The target was a eukaryotic archease domain-containing protein. Its site combined a helical face bearing acidic and aromatic side chains with neighbouring strands and loops. All structures and binding outcomes described here were model outputs, and none was measured.

Target sequence: MGEIKEEDWHLPEIKYEYLDHTADMQIHSWGNTVEEAFEQCANGMFGCMTDTDYIEMAETQEIEAEGHDMLSLLFHFLDEFLFLFSAEPYFVAKKVEILEFDKEQFRIKARGFGEQFIIGKHPQRHEVKAITYSNMQVNQTEDGLTHIHVIVDI

Starting 69-residue minibinder: VSAEEFRRRAAPLMEAFRRQVAYFRERAEEAERGDDDEAARYFFNAEDFREYVAYLRRRLLRRLLAWLQ

Predicted starting complex, target first:
Amino acid sequence: MGEIKEEDWHLPEIKYEYLDHTADMQIHSWGNTVEEAFEQCANGMFGCMTDTDYIEMAETQEIEAEGHDMLSLLFHFLDEFLFLFSAEPYFVAKKVEILEFDKEQFRIKARGFGEQFIIGKHPQRHEVKAITYSNMQVNQTEDGLTHIHVIVDI
Amino acid sequence: VSAEEFRRRAAPLMEAFRRQVAYFRERAEEAERGDDDEAARYFFNAEDFREYVAYLRRRLLRRLLAWLQ
């Protein structure tokens, strides 16, 4: 389970972008499923903190998140990965994979592929201080894509 | 795991928890005073803040208990 297999080296297409904001960082991500949109939102958050091109997938870290609705689940999902960076093991993910997504109970089990943040290897970008509910959206569009907007406090 | 090792591994998690609670307590106080509309982006009311602190406490306990197994 914690082993990185050969198929895990494949990197997903980037499905996130950063939108203009006066003081903070707004992440817009999308996907063909809500799981993919969540994963891409997490990938975008790590891209706020460092240049993900410098992250090697040397290990995995798993998180579990729970909420009482979709927005609180998204908030806690991102917060769990932010916590992995902010405390031991000081982890930065190159990609995030959702293993389980219970849409009735609002629970997620997910895995990040990456390594410990190393000063001198990984460039320091923004300090993400917190996830916010500001402009937070999880929407499905007519084309079947799921879109996420979240603002992180930097 | 020895008590010394447990305390050493727990210290950074405890510090991260304290910093996070302090950060969000300040945001909740700002919202209560009406000083900053940005504070409302974290909490709609005092109950939301208490619920988030409870969530953070559960996460901390989950991490600490995993080391005792």

Binder helices 1 and 3 lay against target Asp79, Glu80 and Phe83, while helix 2 reached a second acidic patch at target Asp24 and Asp153. Each mutant was built on the current lead, the best binder up to that point, and compared with it.

The first mutant, p.Arg59Met, replaced a helix 3 arginine that paired with target Asp79 and rested on Glu80 and Phe83. Relative to the starting design, it was predicted to favor complex formation, and it became the lead. Methionine gave up the salt bridge but kept the packing, and binder Gln20 and Leu56 settled against target Phe83. A flexible nonpolar side chain probably suited the surroundings of this ring.

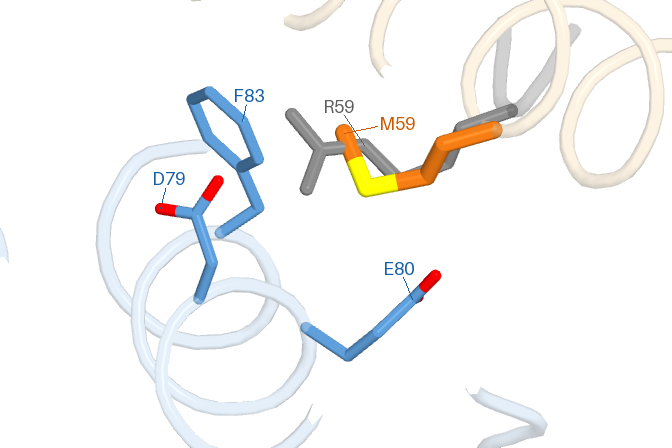
p.Arg59Met beside target Asp79, Glu80 and Phe83, with the old side chain gray, the new one orange and target residues blue. The close-ups each come from a single predicted structure, whose polar contacts are dashed; the text counts only contacts that most of the models share.

The replacement p.Gln20Arg altered a helix 1 glutamine lying against target Phe83. With it, the modelled binder appeared to bind about as tightly, and the lead was unchanged. Arginine added a salt bridge to target Asp79 and a hydrogen bond to Ser86, but binder Leu56 left target Phe83, which may have offset the gain.

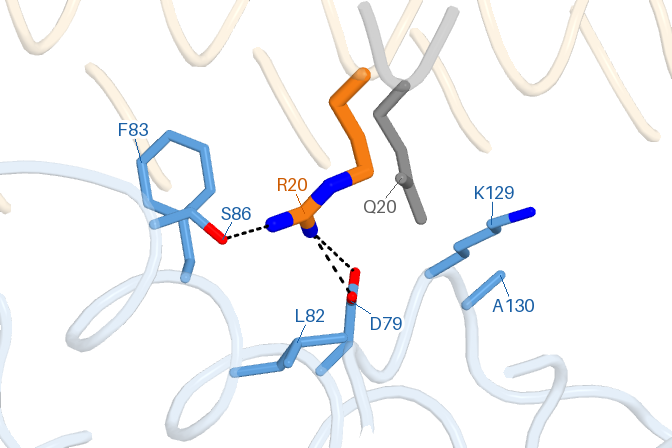
p.Gln20Arg near target Asp79, Leu82, Phe83 and Ser86.

The next mutant combined p.Pro12Ser, at a proline that only grazed target Ala87 and Tyr90, with p.Leu65Arg, at a position without lasting contact. Predicted binding went up, and both were kept. Ser12 hydrogen-bonded to target Tyr90 and the Glu88 backbone, while binder Arg8 took over from Arg9 as the partner of target Glu88. A small hydroxyl side chain plausibly suited both helix 1 and this target loop better than proline, although neither replacement was tested alone.

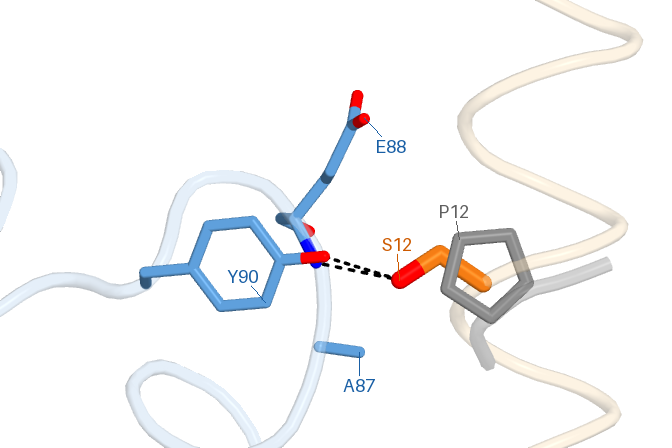
p.Pro12Ser beside target Ala87, Glu88 and Tyr90.

In p.Phe43Tyr, a hydroxyl was added to a loop residue that had no persistent target contact. Computed binding went down, and the mutant was set aside. Tyrosine found no partner either, and the binder adopted a different pose. Local contacts did not explain the result.

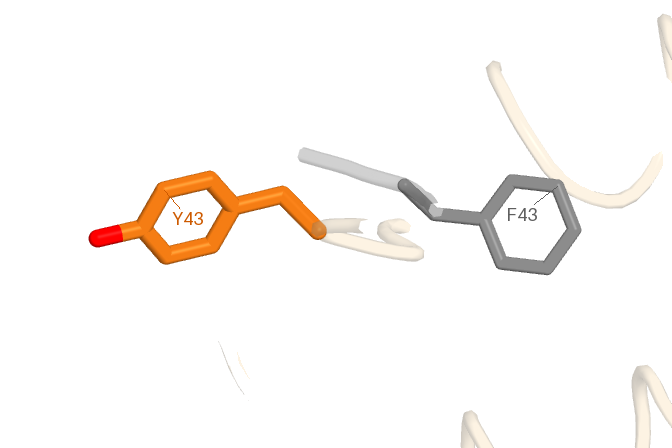
p.Phe43Tyr, with the old binder laid onto the new pose and no target residue close enough to draw.

Another mutant joined p.Gln20Arg, p.Gly34Thr, p.Arg41Glu and p.Tyr42Lys. Gln20 had touched target Phe83, and Gly34 had no stable partner. In helix 2, Arg41 had bridged target Asp24 and Asp153 and bonded to the Tyr133 backbone, while Tyr42 had contacted target Thr132 and Asp153. Relative to the current lead, the set seemed to favor complex formation in the model, and all four were carried forward. Lys42 inherited the salt bridges and backbone bond of Arg41, leaving Glu41 at the margin. Arg20 engaged target Asp79, Leu82, Phe83 and Ser86, and Thr34 stayed free. The positive charge may have been better placed at position 42, but no single replacement could be credited.

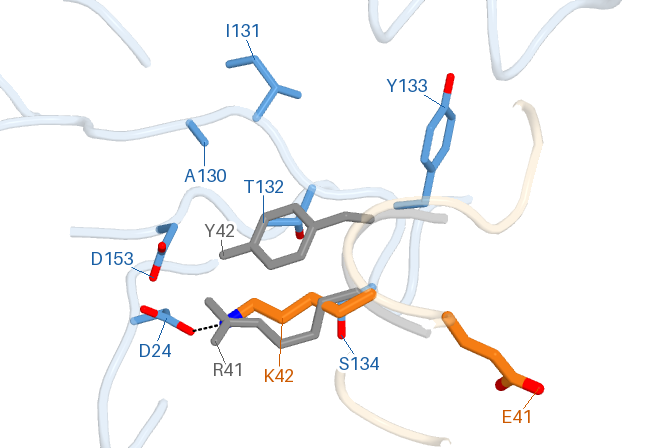
p.Tyr42Lys and p.Arg41Glu near target Asp24, Thr132, Tyr133 and Asp153.

The pair p.Arg8Glu and p.Arg58Pro changed arginines that formed salt bridges with target Glu88 and Glu66, respectively. With these, the binder was predicted to bind far less tightly, and they were dropped. Glu8 faced a like charge, and Pro58 lost touch with the target. Repulsion, lost ion pairs and a proline within helix 3 could each have contributed.

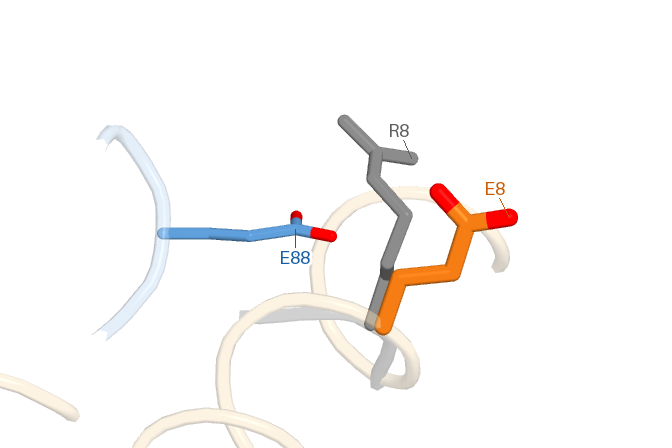
p.Arg8Glu beside target Glu88.

The replacement p.Ala66Arg lengthened a helix 3 residue with no regular target contact. Expected binding stayed roughly level, so alanine was retained. The arginine only brushed target Glu62 and Glu64, suggesting that mere proximity to acidic residues offered little.

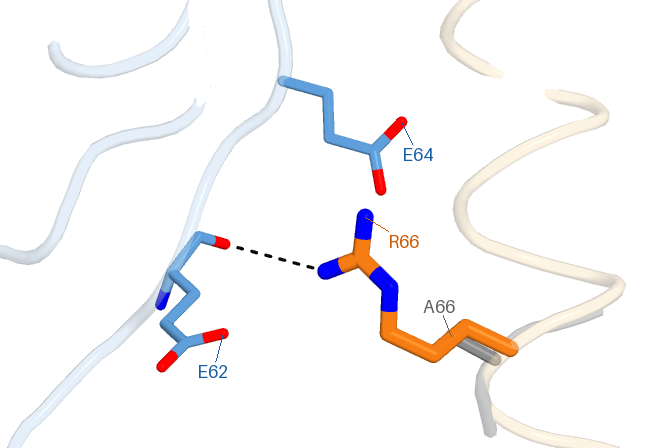
p.Ala66Arg near target Glu62 and Glu64.

A further mutant carried p.Arg9Phe, p.Arg20Lys, p.Glu41Lys and p.Arg62Gln. Arg9 and Glu41 had been marginal, whereas Arg20 had engaged the target helix and Arg62 had linked target Glu80 with the Glu64 backbone. Predicted binding fell sharply, and the lead stood. Phe9 rested on target Glu88, and Lys41 remained peripheral. Lys20 kept target Asp79 and Phe83 but lost Leu82 and Ser86, while Gln62 scarcely reached the target. Arginine's broad guanidinium group can serve several partners at once, so its loss at positions 20 and 62 was a likely, though unisolated, cause.

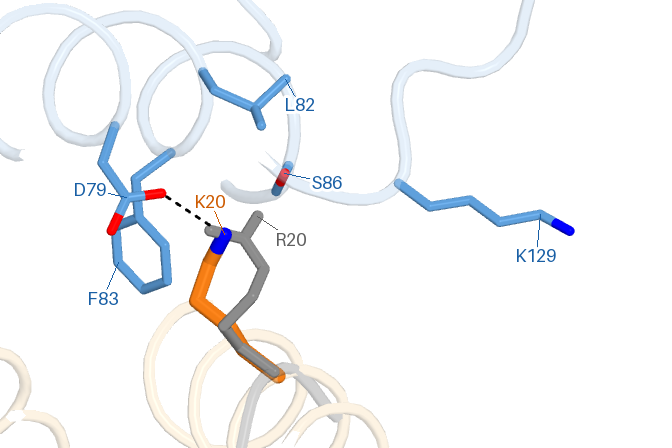
p.Arg20Lys near target Asp79, Leu82, Phe83 and Ser86.

In p.Tyr23Gln with p.Lys42Ala, the tyrosine had lain on target Lys129 and Ala130 and hydrogen-bonded to Asp153, and the lysine had paired with target Asp24 and Asp153. Relative to the current lead, this mutant was computed to disfavor complex formation strongly and was rejected. Gln23 retained only target Lys129, and Ala42 held nothing. Releasing the acidic patch from both positions probably accounted for the decline.

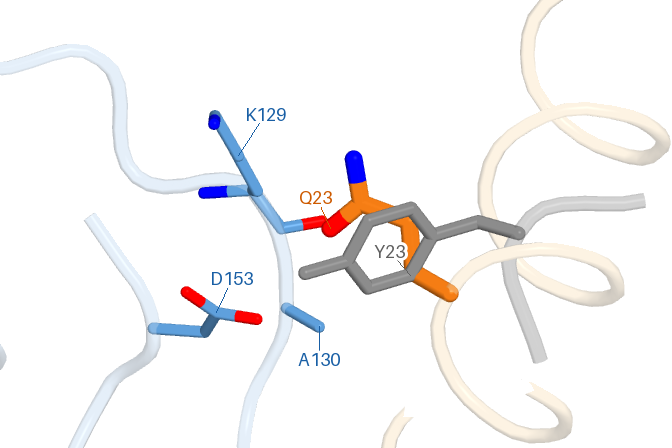
p.Tyr23Gln beside target Lys129, Ala130 and Asp153.

The replacements p.Ala46Asn and p.Met59Phe both fell in helix 3, where Ala46 had contacted target His68 and Tyr133, and Met59 had covered target Glu80 and Phe83. With them, the modelled binder appeared to bind less tightly, and neither was kept. Asn46 disengaged, Phe59 kept the same neighbours, and binder Lys42 lost its salt bridge to target Asp153. The rigid ring may have fitted less well than methionine, although the two effects were not separated.

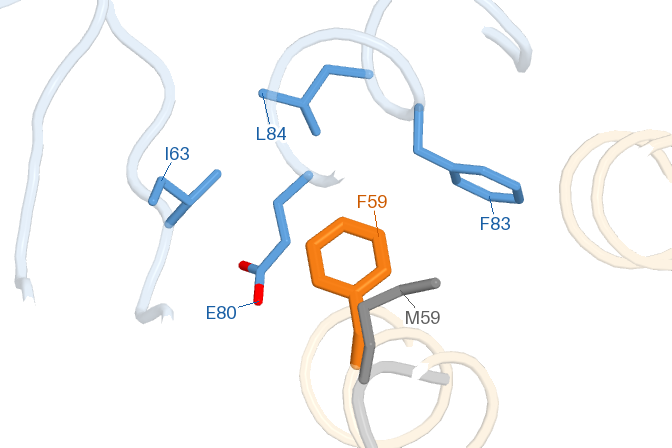
p.Met59Phe among target Ile63, Glu80, Phe83 and Leu84.

Next, p.Arg8His and p.Met59Lys changed the arginine paired with target Glu88 and the methionine on target Glu80 and Phe83. Predicted binding went down steeply, and the lead was retained. His8 offered a hydrogen bond in place of the salt bridge. Lys59 left target Phe83 and bonded to Glu80 and the Glu64 backbone, while binder Arg58 and Arg62 lost bonds to that target strand. The lysine may have competed with these arginines, consistent with a preference for nonpolar packing at position 59, but His8 could also have contributed.

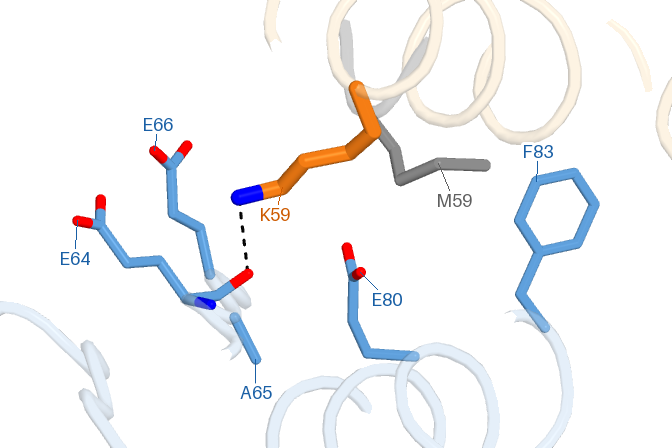
p.Met59Lys near target Glu64, Glu66, Glu80 and Phe83.

The replacement p.Phe24Val shortened a helix 1 side chain that touched target Phe75 and Ala130. Computed binding stayed about the same, and phenylalanine remained. Valine made no sustained contact, but binder Phe43 came to rest on target Ala130, perhaps compensating.

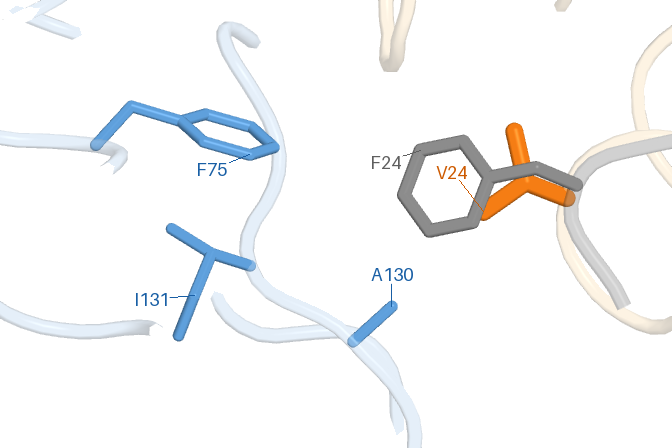
p.Phe24Val near target Phe75, Ala130 and Ile131.

The mutant with p.Phe43Met and p.Arg63Asn altered a loop residue now resting on target Thr132 and an arginine that held target Glu80 and Leu84. Relative to the current lead, it seemed to leave predicted complex formation essentially unaffected and was not adopted. Neither new residue maintained contact. Arg63 was apparently dispensable, possibly because binder Arg62 also paired with target Glu80.

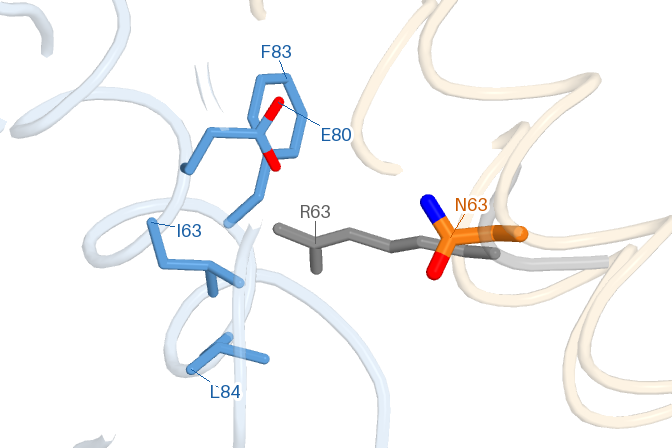
p.Arg63Asn near target Ile63, Glu80, Phe83 and Leu84.

In p.Arg20Pro, proline replaced the arginine spanning target Asp79, Leu82, Phe83 and Ser86. With it, the binder was expected to bind much less tightly, and arginine stayed. Pro20 touched only target Phe83, and binder Lys42 lost contact with target Thr132 and Tyr133. Because glutamine had earlier served about as well as arginine, distortion of helix 1 probably mattered in addition to the lost contacts.

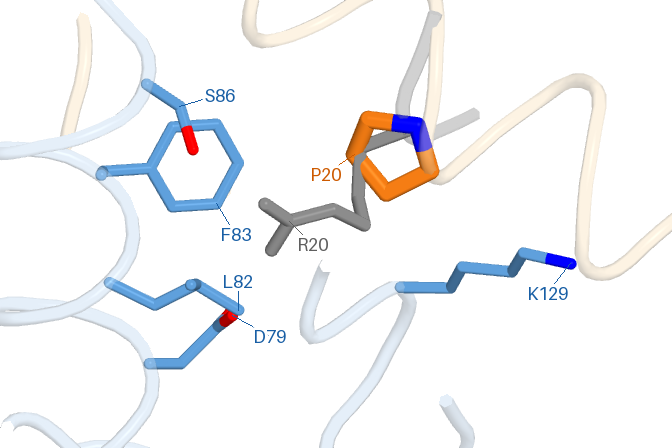
p.Arg20Pro near target Asp79, Leu82, Phe83 and Ser86.

The pair p.Ala46Met and p.Arg63Lys changed the alanine beside target His68 and Tyr133 and the arginine on target Glu80 and Leu84. Modelled binding held roughly steady, and the lead did not change. Lys63 preserved the salt bridge and Met46 disengaged, while binder Phe44 settled on target Phe75 and Tyr133, which may have balanced the losses.

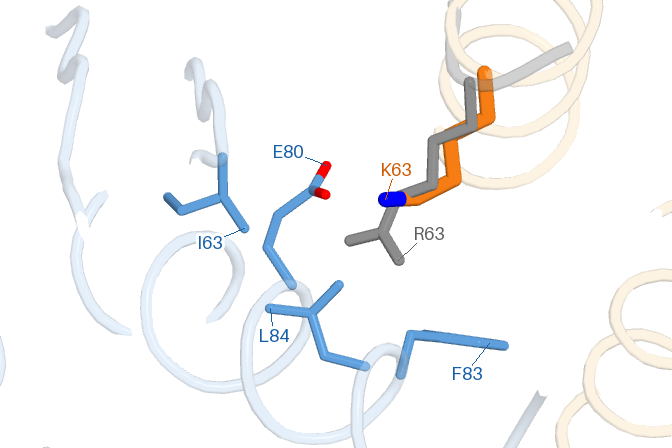
p.Arg63Lys near target Ile63, Glu80, Phe83 and Leu84.

The combination of p.Phe43Tyr and p.Asp48Glu altered the loop residue on target Thr132 and a helix 3 aspartate without a stable target partner. Predicted binding went up, and both were kept. Tyr43 lay against target Asp153 and hydrogen-bonded to it, binder Phe44 gained target Phe75 and Tyr133, and Glu48 remained free. The same tyrosine had been unfavorable earlier, so the intervening changes in helix 2 may have brought its hydroxyl within reach of the carboxylate. An indirect contribution from Glu48 could not be excluded.

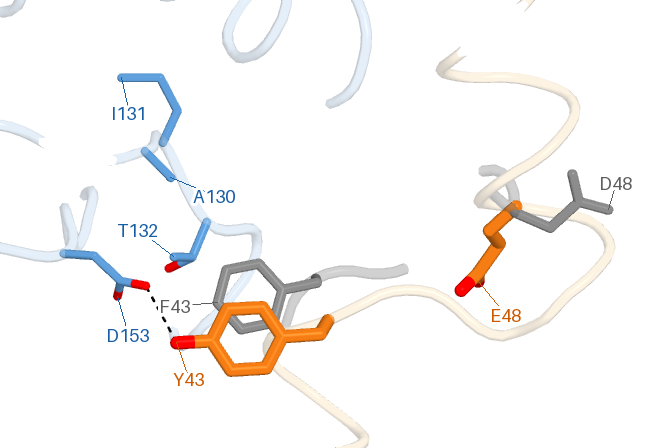
p.Phe43Tyr and p.Asp48Glu with target Ala130, Ile131, Thr132 and Asp153.

This mutant was the best design overall, with a confidently modelled interface and far better predicted binding than the start. It carried p.Pro12Ser, p.Gln20Arg, p.Gly34Thr, p.Arg41Glu, p.Tyr42Lys, p.Phe43Tyr, p.Asp48Glu, p.Arg59Met and p.Leu65Arg.

Final sequence: VSAEEFRRRAASLMEAFRRRVAYFRERAEEAERTDDDEAAEKYFNAEEFREYVAYLRRMLLRRLRAWLQ

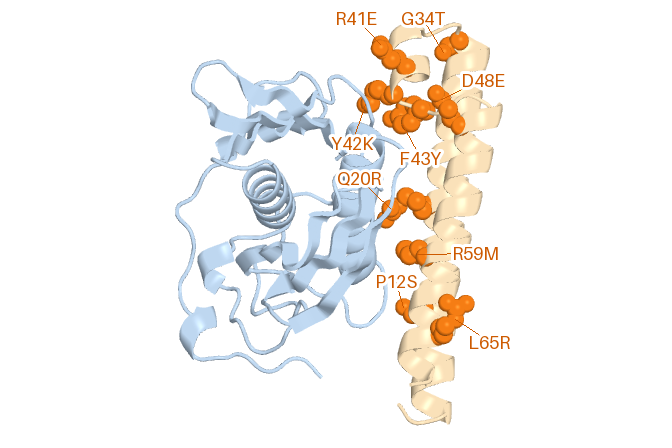
The final complex, with the target pale blue, the binder pale orange and side chains differing from the start as orange spheres.

Taken together, the predictions favored nonpolar packing on target Phe83, supplied by binder Ala16, Leu56 and a flexible Met59, surrounded by well-placed positive charges. Binder Arg8, Arg20, Arg58 and Arg62 met target Glu88, Asp79, Glu66 and Glu80, respectively, and Lys42 met target Asp24 and Asp153. The favored design also presented hydroxyl groups, from Ser12 to the target Glu88 loop and from Tyr23 and Tyr43 to target Asp153. Much of this evidence came from combined replacements. Binder positions 24, 63 and 66 tolerated the changes tried. The predictions disfavored mutants that put proline into the contacting helices, placed a positive charge or an aromatic ring at position 59, set an acid against target Glu88, or stripped the polar contacts from positions 23, 42 and 62.